User: A tyrosine, the only one in the site, sits on a helical face of the BACK domain of human Kelch-like protein 17. What does this surface want from a 92-residue minibinder?

Target: CLGIRGFADAHSCSDLLKAAHRYVLQHFVDVAKTEEFMLLPLKQVLELVSSDSLNVPSEEEVYRAVLSWVKHDVDARRQHVPRLMKCVRLPLLSRDFLLGHVD

Starting binder: HLTEEERREERRRRIMRHIREVIAEIKRLLRALRTGSMSLRAIRDGFRRVRARIARLLAEADPESQQAALLAMFRLLVSAALRRTADAMAAK

Structure prediction before any mutation:
């Protein structure tokens, strides 16, 4: 799969990060349920949820992941909700727009 | 005074060597999962050991470094792989 090949071909820290990022996006539903996801800093969460390559069955899964992340440390994280919610809409709108206008 | 910068660079090189070893082990375990060459329990135990190793490396790494970002992403990958392995064991 893409994750294994990406890791094998990476030769720098930056290349390895890109390969790992790609794998996480491909398996986002599973990743978002882990305690390790809840420990990510805001910057990394934003990078994941804003990606056009995010592989989710619906925007509801992204919404649930963001909520869980915020709830893990509400006092420190609730201020970031507006910024995170803007990212949640973009992937859904792009996919739903294309599907709805293919008629 | 120069020893401080030398110590930081030595730590970065050491962490990078360990990251390469972690990648090799992840590749081995993912291959075993795909091919069935190891039991699911052995694969699970292997990923648990890698997860513990990543945690130790993160504790040493500069939290703002590229190495820490890479290790955090590998931690996510391993946790997802552990969930997949556990699901496969339960479906048996």
């Amino acid at each position: 799969c893409l994750g294994i090949r990406g890791f094998a071909d990476a030769h720098s820290c930056s290349d390895l990060l890109k390969a790992a990022h790609r794998y996480v996006l491909q398996h986002f539903v599973d990743v978002a349920k882990t305690e390790e996801f809840m420990l990510l800093p805001l910057k990394q969460v934003l990078e994941l949820v804003s990606s056009d390559s995010l592989n989710v069955p619906s925007e509801e899964e992204v919404y649930r992941a963001v909520l869980s992340w915020v709830k893990h440390d509400v006092d420190a994280r609730r201020q970031h909700v507006p910024r995170l919610m803007k990212c949640v809409r973009l992937p859904l709108l792009s996919r739903d727009f294309l599907l709805g206008h293919v008629d | 005074h120069l020893t401080e910068e030398e110590r930081r660079e030595e730590r970065r090189r050491r962490i990078m060597r360990h990251i390469r070893e972690v990648i090799a082990e992840i590749k081995r375990l993912l291959r075993a999962l795909r091919t069935g060459s190891m039991s699911l329990r052995a694969i699970r135990d292997g990923f648990r050991r890698v997860r513990a190793r990543i945690a130790r490396l993160l504790a040493e790494a500069d939290p703002e470094s590229q190495q820490a970002a890479l290790l955090a992403m590998f931690r996510l990958l391993v946790s997802a792989a552990l969930r997949r392995t556990a699901d496969a064991m339960a479906a048996k």

Advisor: Ranked variants offer a guide, though all structures and binding effects here are computed, not measured. Each trial makes substitutions in the parent, the best binder so far, and is compared with it.

User: What does K27E+Q66L+M73A do, across helices 1 and 3?

Advisor: The starting binder has no reliable placement, so its contacts are unknown. This variant ranks worse. It cannot be placed either, leaving the decline unexplained.

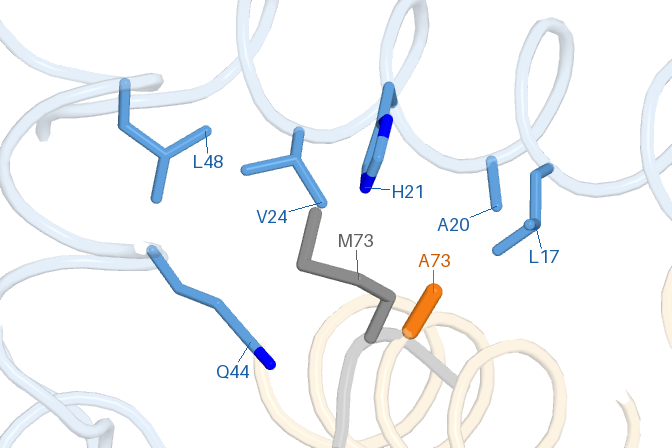
M73A near target A20, H21 and V24, with the old side chain gray, the new orange and target residues blue. Dashes in these pictures mark polar contacts in a single prediction; only those that persist from model to model count as bonds in the text.

User: And I19V+L30Y+R75N, on the same helices?

Advisor: Again the original contacts are unknown. Predicted affinity holds roughly steady and the docking stays uncertain, so the start remains the parent.

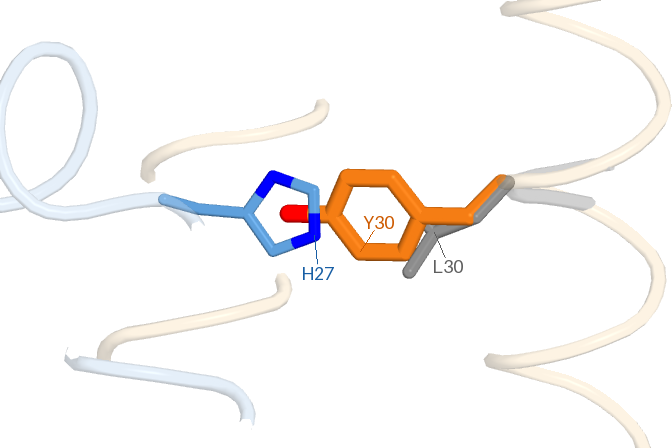
L30Y near target H27, with the old binder overlaid on the new pose.

User: What about R20K+L77I+S79A?

Advisor: These also begin without trustworthy contacts. The variant ranks far better and becomes the parent. On helix 3, I77 nestles against target A20, Y23 and V24, and A79 meets target T34 and E36; K20, on helix 1, has no consistent partner. A branched hydrophobe and a small, helix-favoring alanine plausibly seat helix 3, though no substitution earns individual credit.

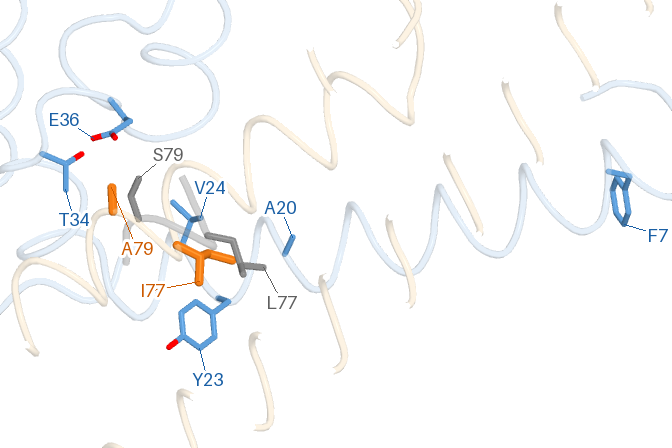
L77I+S79A with target A20, Y23, V24, T34 and E36.

User: How does Q66K fare?

Advisor: Q66, early in helix 3, rests against target S14. The ranking hardly moves, and the parent stays. Lysine hydrogen-bonds to that serine, perhaps trading one modest contact for another.

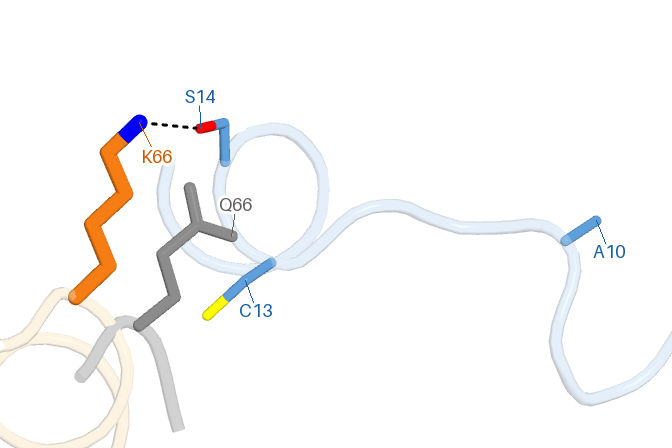
Q66K beside target C13 and S14.

User: What happens with R12Y?

Advisor: R12, on helix 1, has no regular target contact. Predicted affinity is essentially unchanged, so arginine stays. Tyrosine only grazes target C13, probably burying too little of its ring to matter.

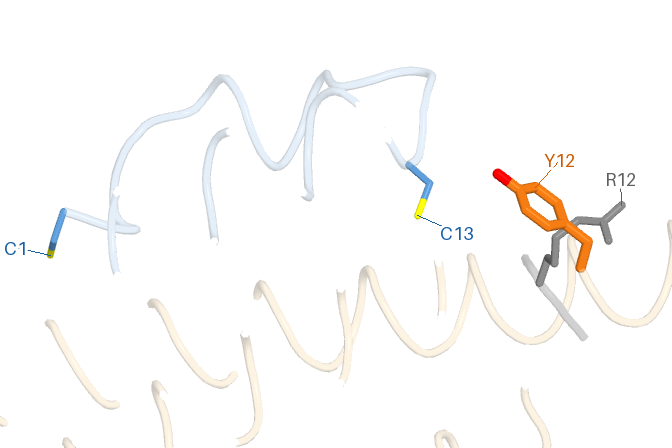
R12Y with target C1 and C13.

User: And L30V+R83A+R84Q?

Advisor: L30 on helix 1 touches target Y23; on helix 3, R83 meets target K33 and T34, and R84 meets target D30. The variant ranks worse and is dropped. V30 lies against target I4 instead, while A83 and Q84 lack stable contacts. Shorter side chains may loosen this end of the interface.

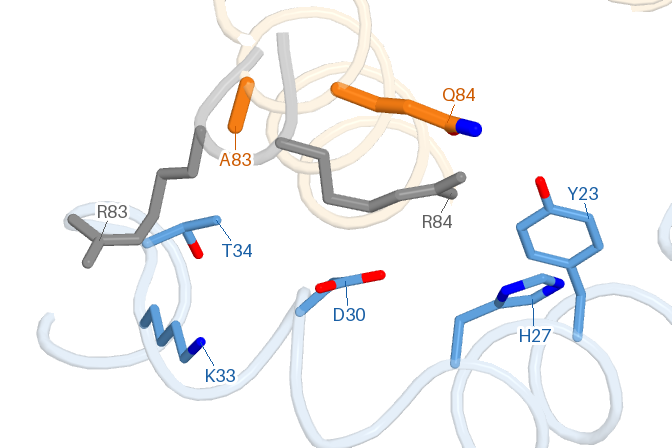
R83A+R84Q with target D30, K33 and T34.

User: What comes of L76W+A79Q+R84I?

Advisor: L76 sits among target V24, V31, E36, F37 and L40, A79 against target T34 and E36, and R84 against target D30. Predicted affinity decreases sharply, so the parent stands. No dependable binding arrangement remains. Tryptophan and glutamine may overcrowd snug spaces, and isoleucine removes a charge suited to the aspartate.

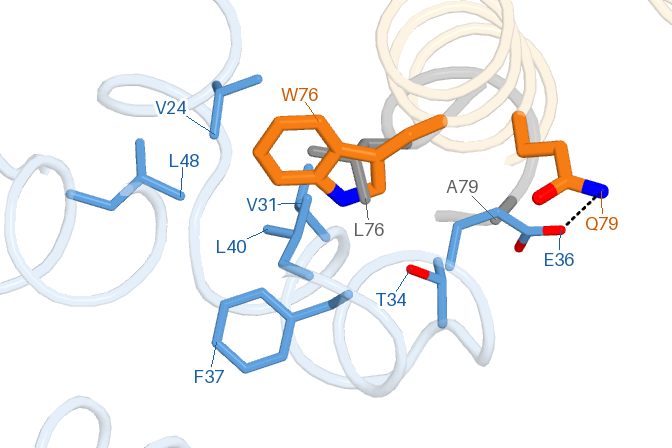
L76W+A79Q among target V31, T34, E36, F37 and L40.

User: How about M16W+L76F+I77F?

Advisor: M16 on helix 1 touches target C13, L76 occupies that largely hydrophobic pocket, and I77 meets target A20, Y23 and V24. This ranks far worse and is discarded. The binder cannot be placed reliably, possibly because the rigid aromatic rings need more room than the surface offers.

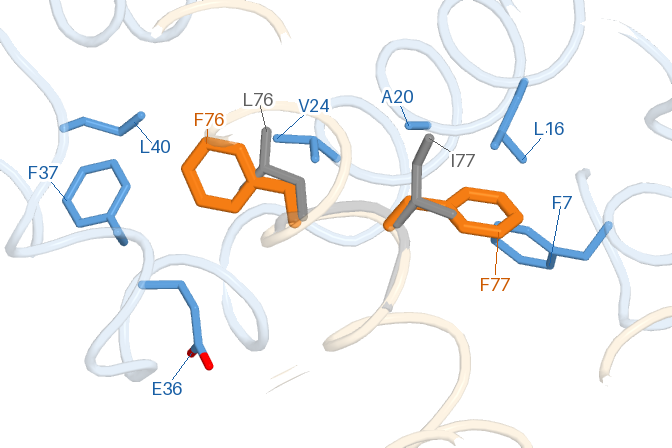
L76F+I77F near target A20, V24 and F37, with the old binder overlaid on the new pose.

User: What does L30M+M73A+A80V do?

Advisor: L30 contacts target Y23; on helix 3, M73 contacts target A20 and H21, and A80 target D30 and V31. The result is about level, and the parent stays. V80 keeps alanine's partners, while M30 and A73 only brush the target. Small gains and losses may cancel.

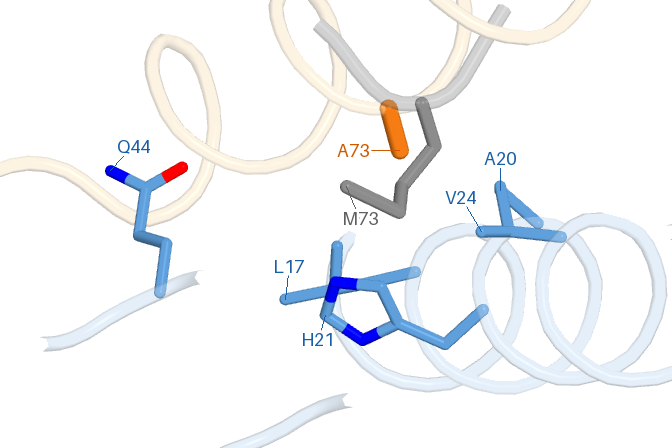
M73A facing target A20, H21 and V24.

User: And M16E+A80Y+R83Y?

Advisor: M16 lies against target C13, A80 against target D30 and V31, and R83 against target K33 and T34. There is a large decrease in predicted affinity, and nothing is kept. With the placement now uncertain, crowding at position 80 and a poorly accommodated charge at 16 are only possibilities.

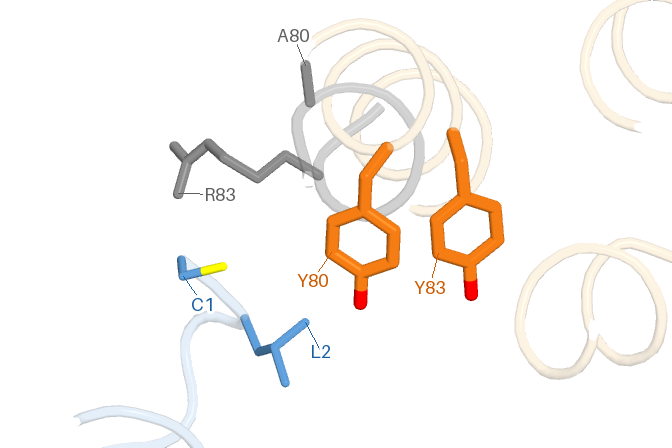
A80Y+R83Y near target C1 and L2, with the old binder overlaid on the new pose.

User: What about A80V alone?

Advisor: Alanine touches target D30 and V31. Valine ranks slightly better, giving a new parent. It keeps both neighbors, while binder R84 gains a hydrogen bond to target H27 and a salt bridge to target D30. A little extra bulk probably improves the fit where tyrosine may be excessive.

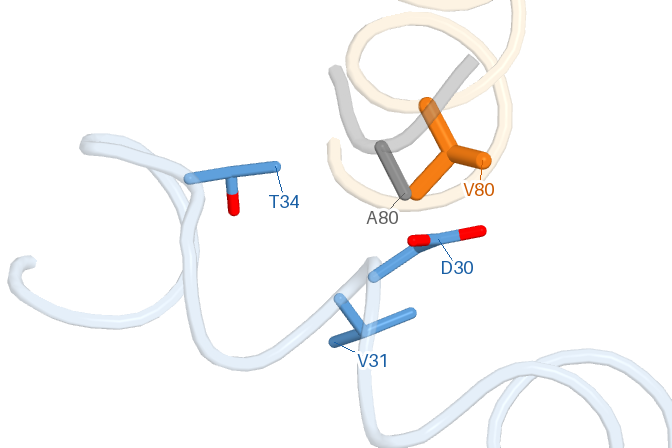
A80V beside target D30, V31 and T34.

User: How does Q67V+F74W+L76I compare?

Advisor: On helix 3, Q67 skims target C13, F74 touches target F7, and L76 fills its pocket. Predicted affinity stays similar, so the parent is retained. V67 meets target C1; W74 contacts target A19 and A20 and hydrogen-bonds to the target's L16 backbone. I76 keeps the pocket except for target V24, suggesting that a leucine-sized replacement fits.

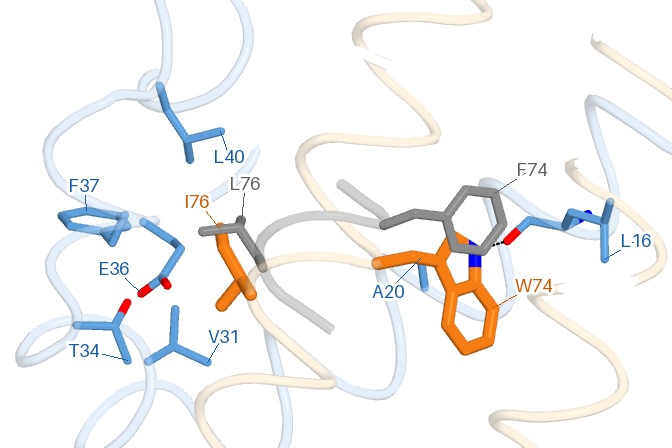
F74W+L76I with target L16, A20, V31 and F37.

User: And Q66K+Q67L+R84K?

Advisor: Both glutamines lightly touch target C13, Q66 also grazes target S14, and R84 engages target H27 and D30. The variant ranks slightly worse and is set aside. K66 hydrogen-bonds to target S14 and L67 meets target C13. K84 keeps the histidine hydrogen bond but loses the salt bridge, a plausible cost, though not an isolated one.

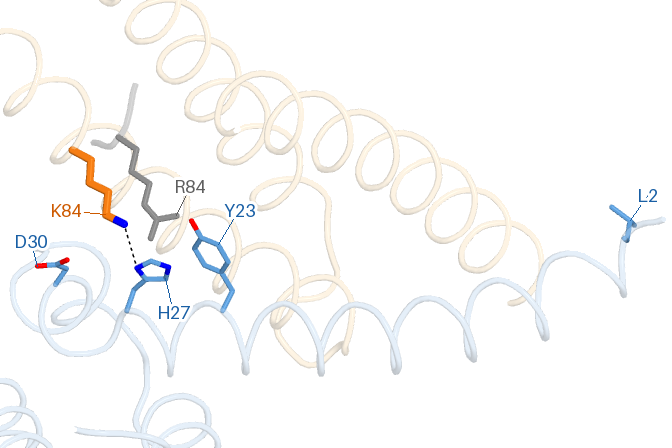
R84K with target Y23, H27 and D30.

User: What does I23V change?

Advisor: I23, on helix 1, leans on target F7 and L16. The ranking is much the same, so isoleucine stays. Valine retains only target L16, suggesting the phenylalanine contact adds little.

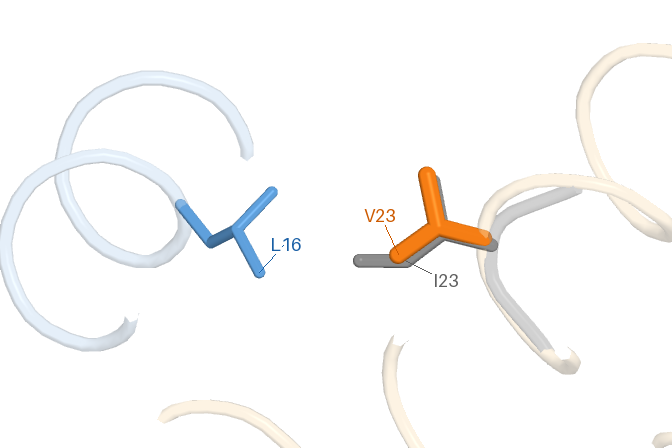
I23V near target L16, with the old binder overlaid on the new pose.

User: What about A69R+A72T+F74L, all on helix 3?

Advisor: A69 touches target L17 and makes a backbone hydrogen bond to target Q44. A72 grazes target L40 and Q44, and F74 meets target F7. Predicted affinity increases, making this the parent. R69 still touches target L17 and forms a salt bridge with target E47. T72 keeps alanine's light contacts, and L74 just reaches target A20. The charge pair is a likely contributor, but the substitutions share the credit.

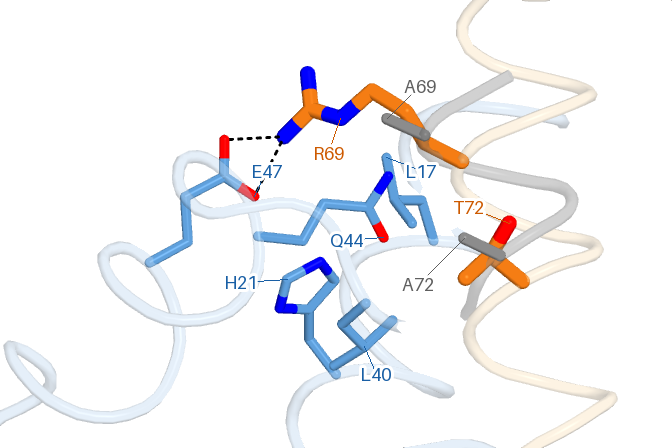
A69R+A72T with target L17, L40, Q44 and E47.

User: How does M16L+R69Q+M73A fare?

Advisor: M16 contacts target C13, R69 target L17 and E47, and M73 target A20, H21 and V24. It roughly ties with the parent, which stays. Binder L16 adds target D9, Q69 loses the salt bridge, and A73 makes only faint contact. Either new helix 1 contacts compensate, or the bridge and M73 matter less than they appear to.

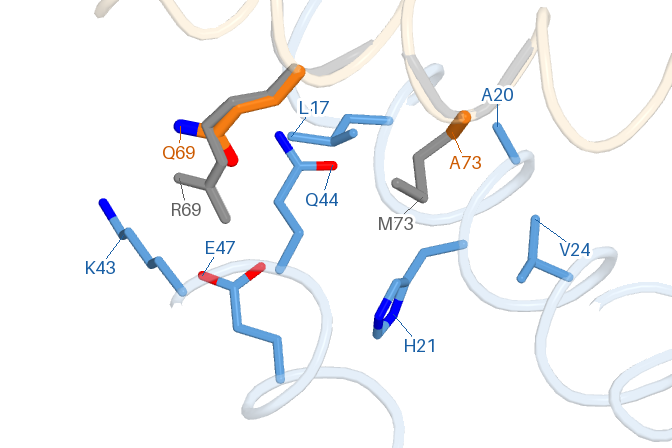
R69Q+M73A with target L17, A20, V24 and E47.

User: And E10R+L30M+A81E?

Advisor: E10 on helix 1 and A81 on helix 3 lack persistent partners, while L30 touches target Y23. Predicted affinity barely shifts, and nothing carries forward. M30 keeps the tyrosine contact and E81 hydrogen-bonds to it, perhaps gaining little because water competes for such bonds.

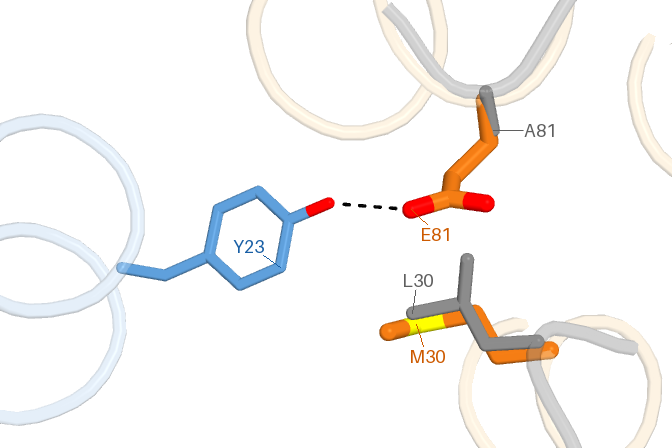
L30M+A81E beside target Y23.

User: What happens with R12Q?

Advisor: R12 has no lasting hold on the target. The variant ranks about the same and is not adopted. Glutamine finds no partner either; like the tyrosine trial, this suggests a peripheral position.

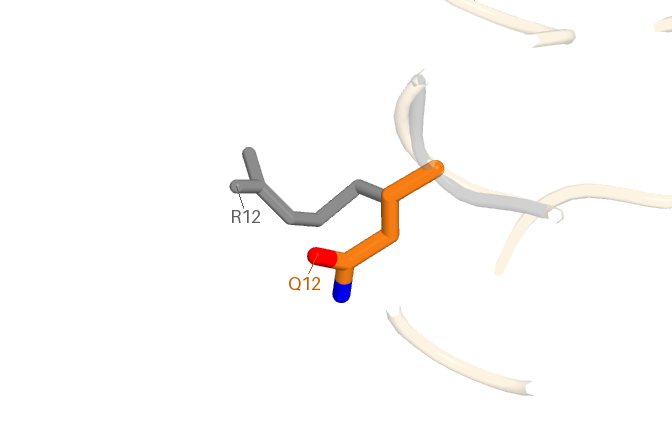
R12Q, with the old binder overlaid on the new pose.

User: Which design ranks best overall?

Advisor: The one carrying R20K+A69R+A72T+F74L+L77I+S79A+A80V, which ranks far better than the start and has a confidently modelled interface.

Its sequence: HLTEEERREERRRRIMRHIKEVIAEIKRLLRALRTGSMSLRAIRDGFRRVRARIARLLAEADPESQQARLLTMLRLIVAVALRRTADAMAAK

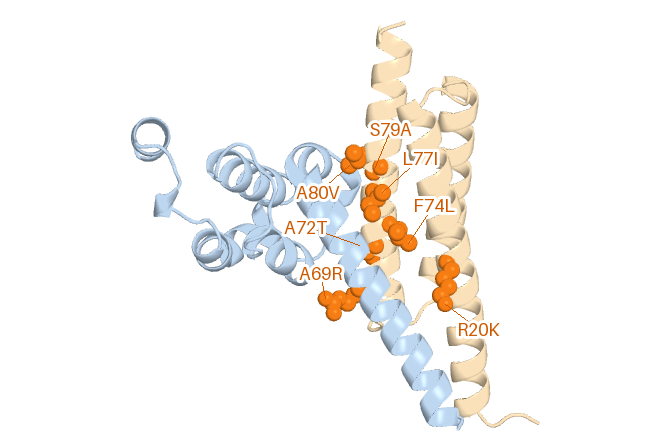
The whole complex, target pale blue and binder pale orange, with side chains that differ from the start as orange spheres.

User: So what does this target want?

Advisor: The predictions favor a binder whose helix 3 presents medium-sized aliphatic side chains: leucine or isoleucine at 76 by target V31 and F37, isoleucine at 77 against target A20, Y23 and V24, and valine at 80 against target D30 and V31. A small alanine suits 79, beside target T34 and E36.

Arginines flank this core, with R84 reaching target H27 and D30, and R69 reaching target E47, although the latter bridge seems replaceable. Helix 1 adds contacts with target C13, L16 and Y23 and accepts several conservative substitutions.

The predictions disfavor combinations that put aromatic bulk at binder positions 76, 77 or 80, or that strip away the arginines at 83 and 84. Extra hydrogen bonds at the rim bring little predicted affinity by themselves.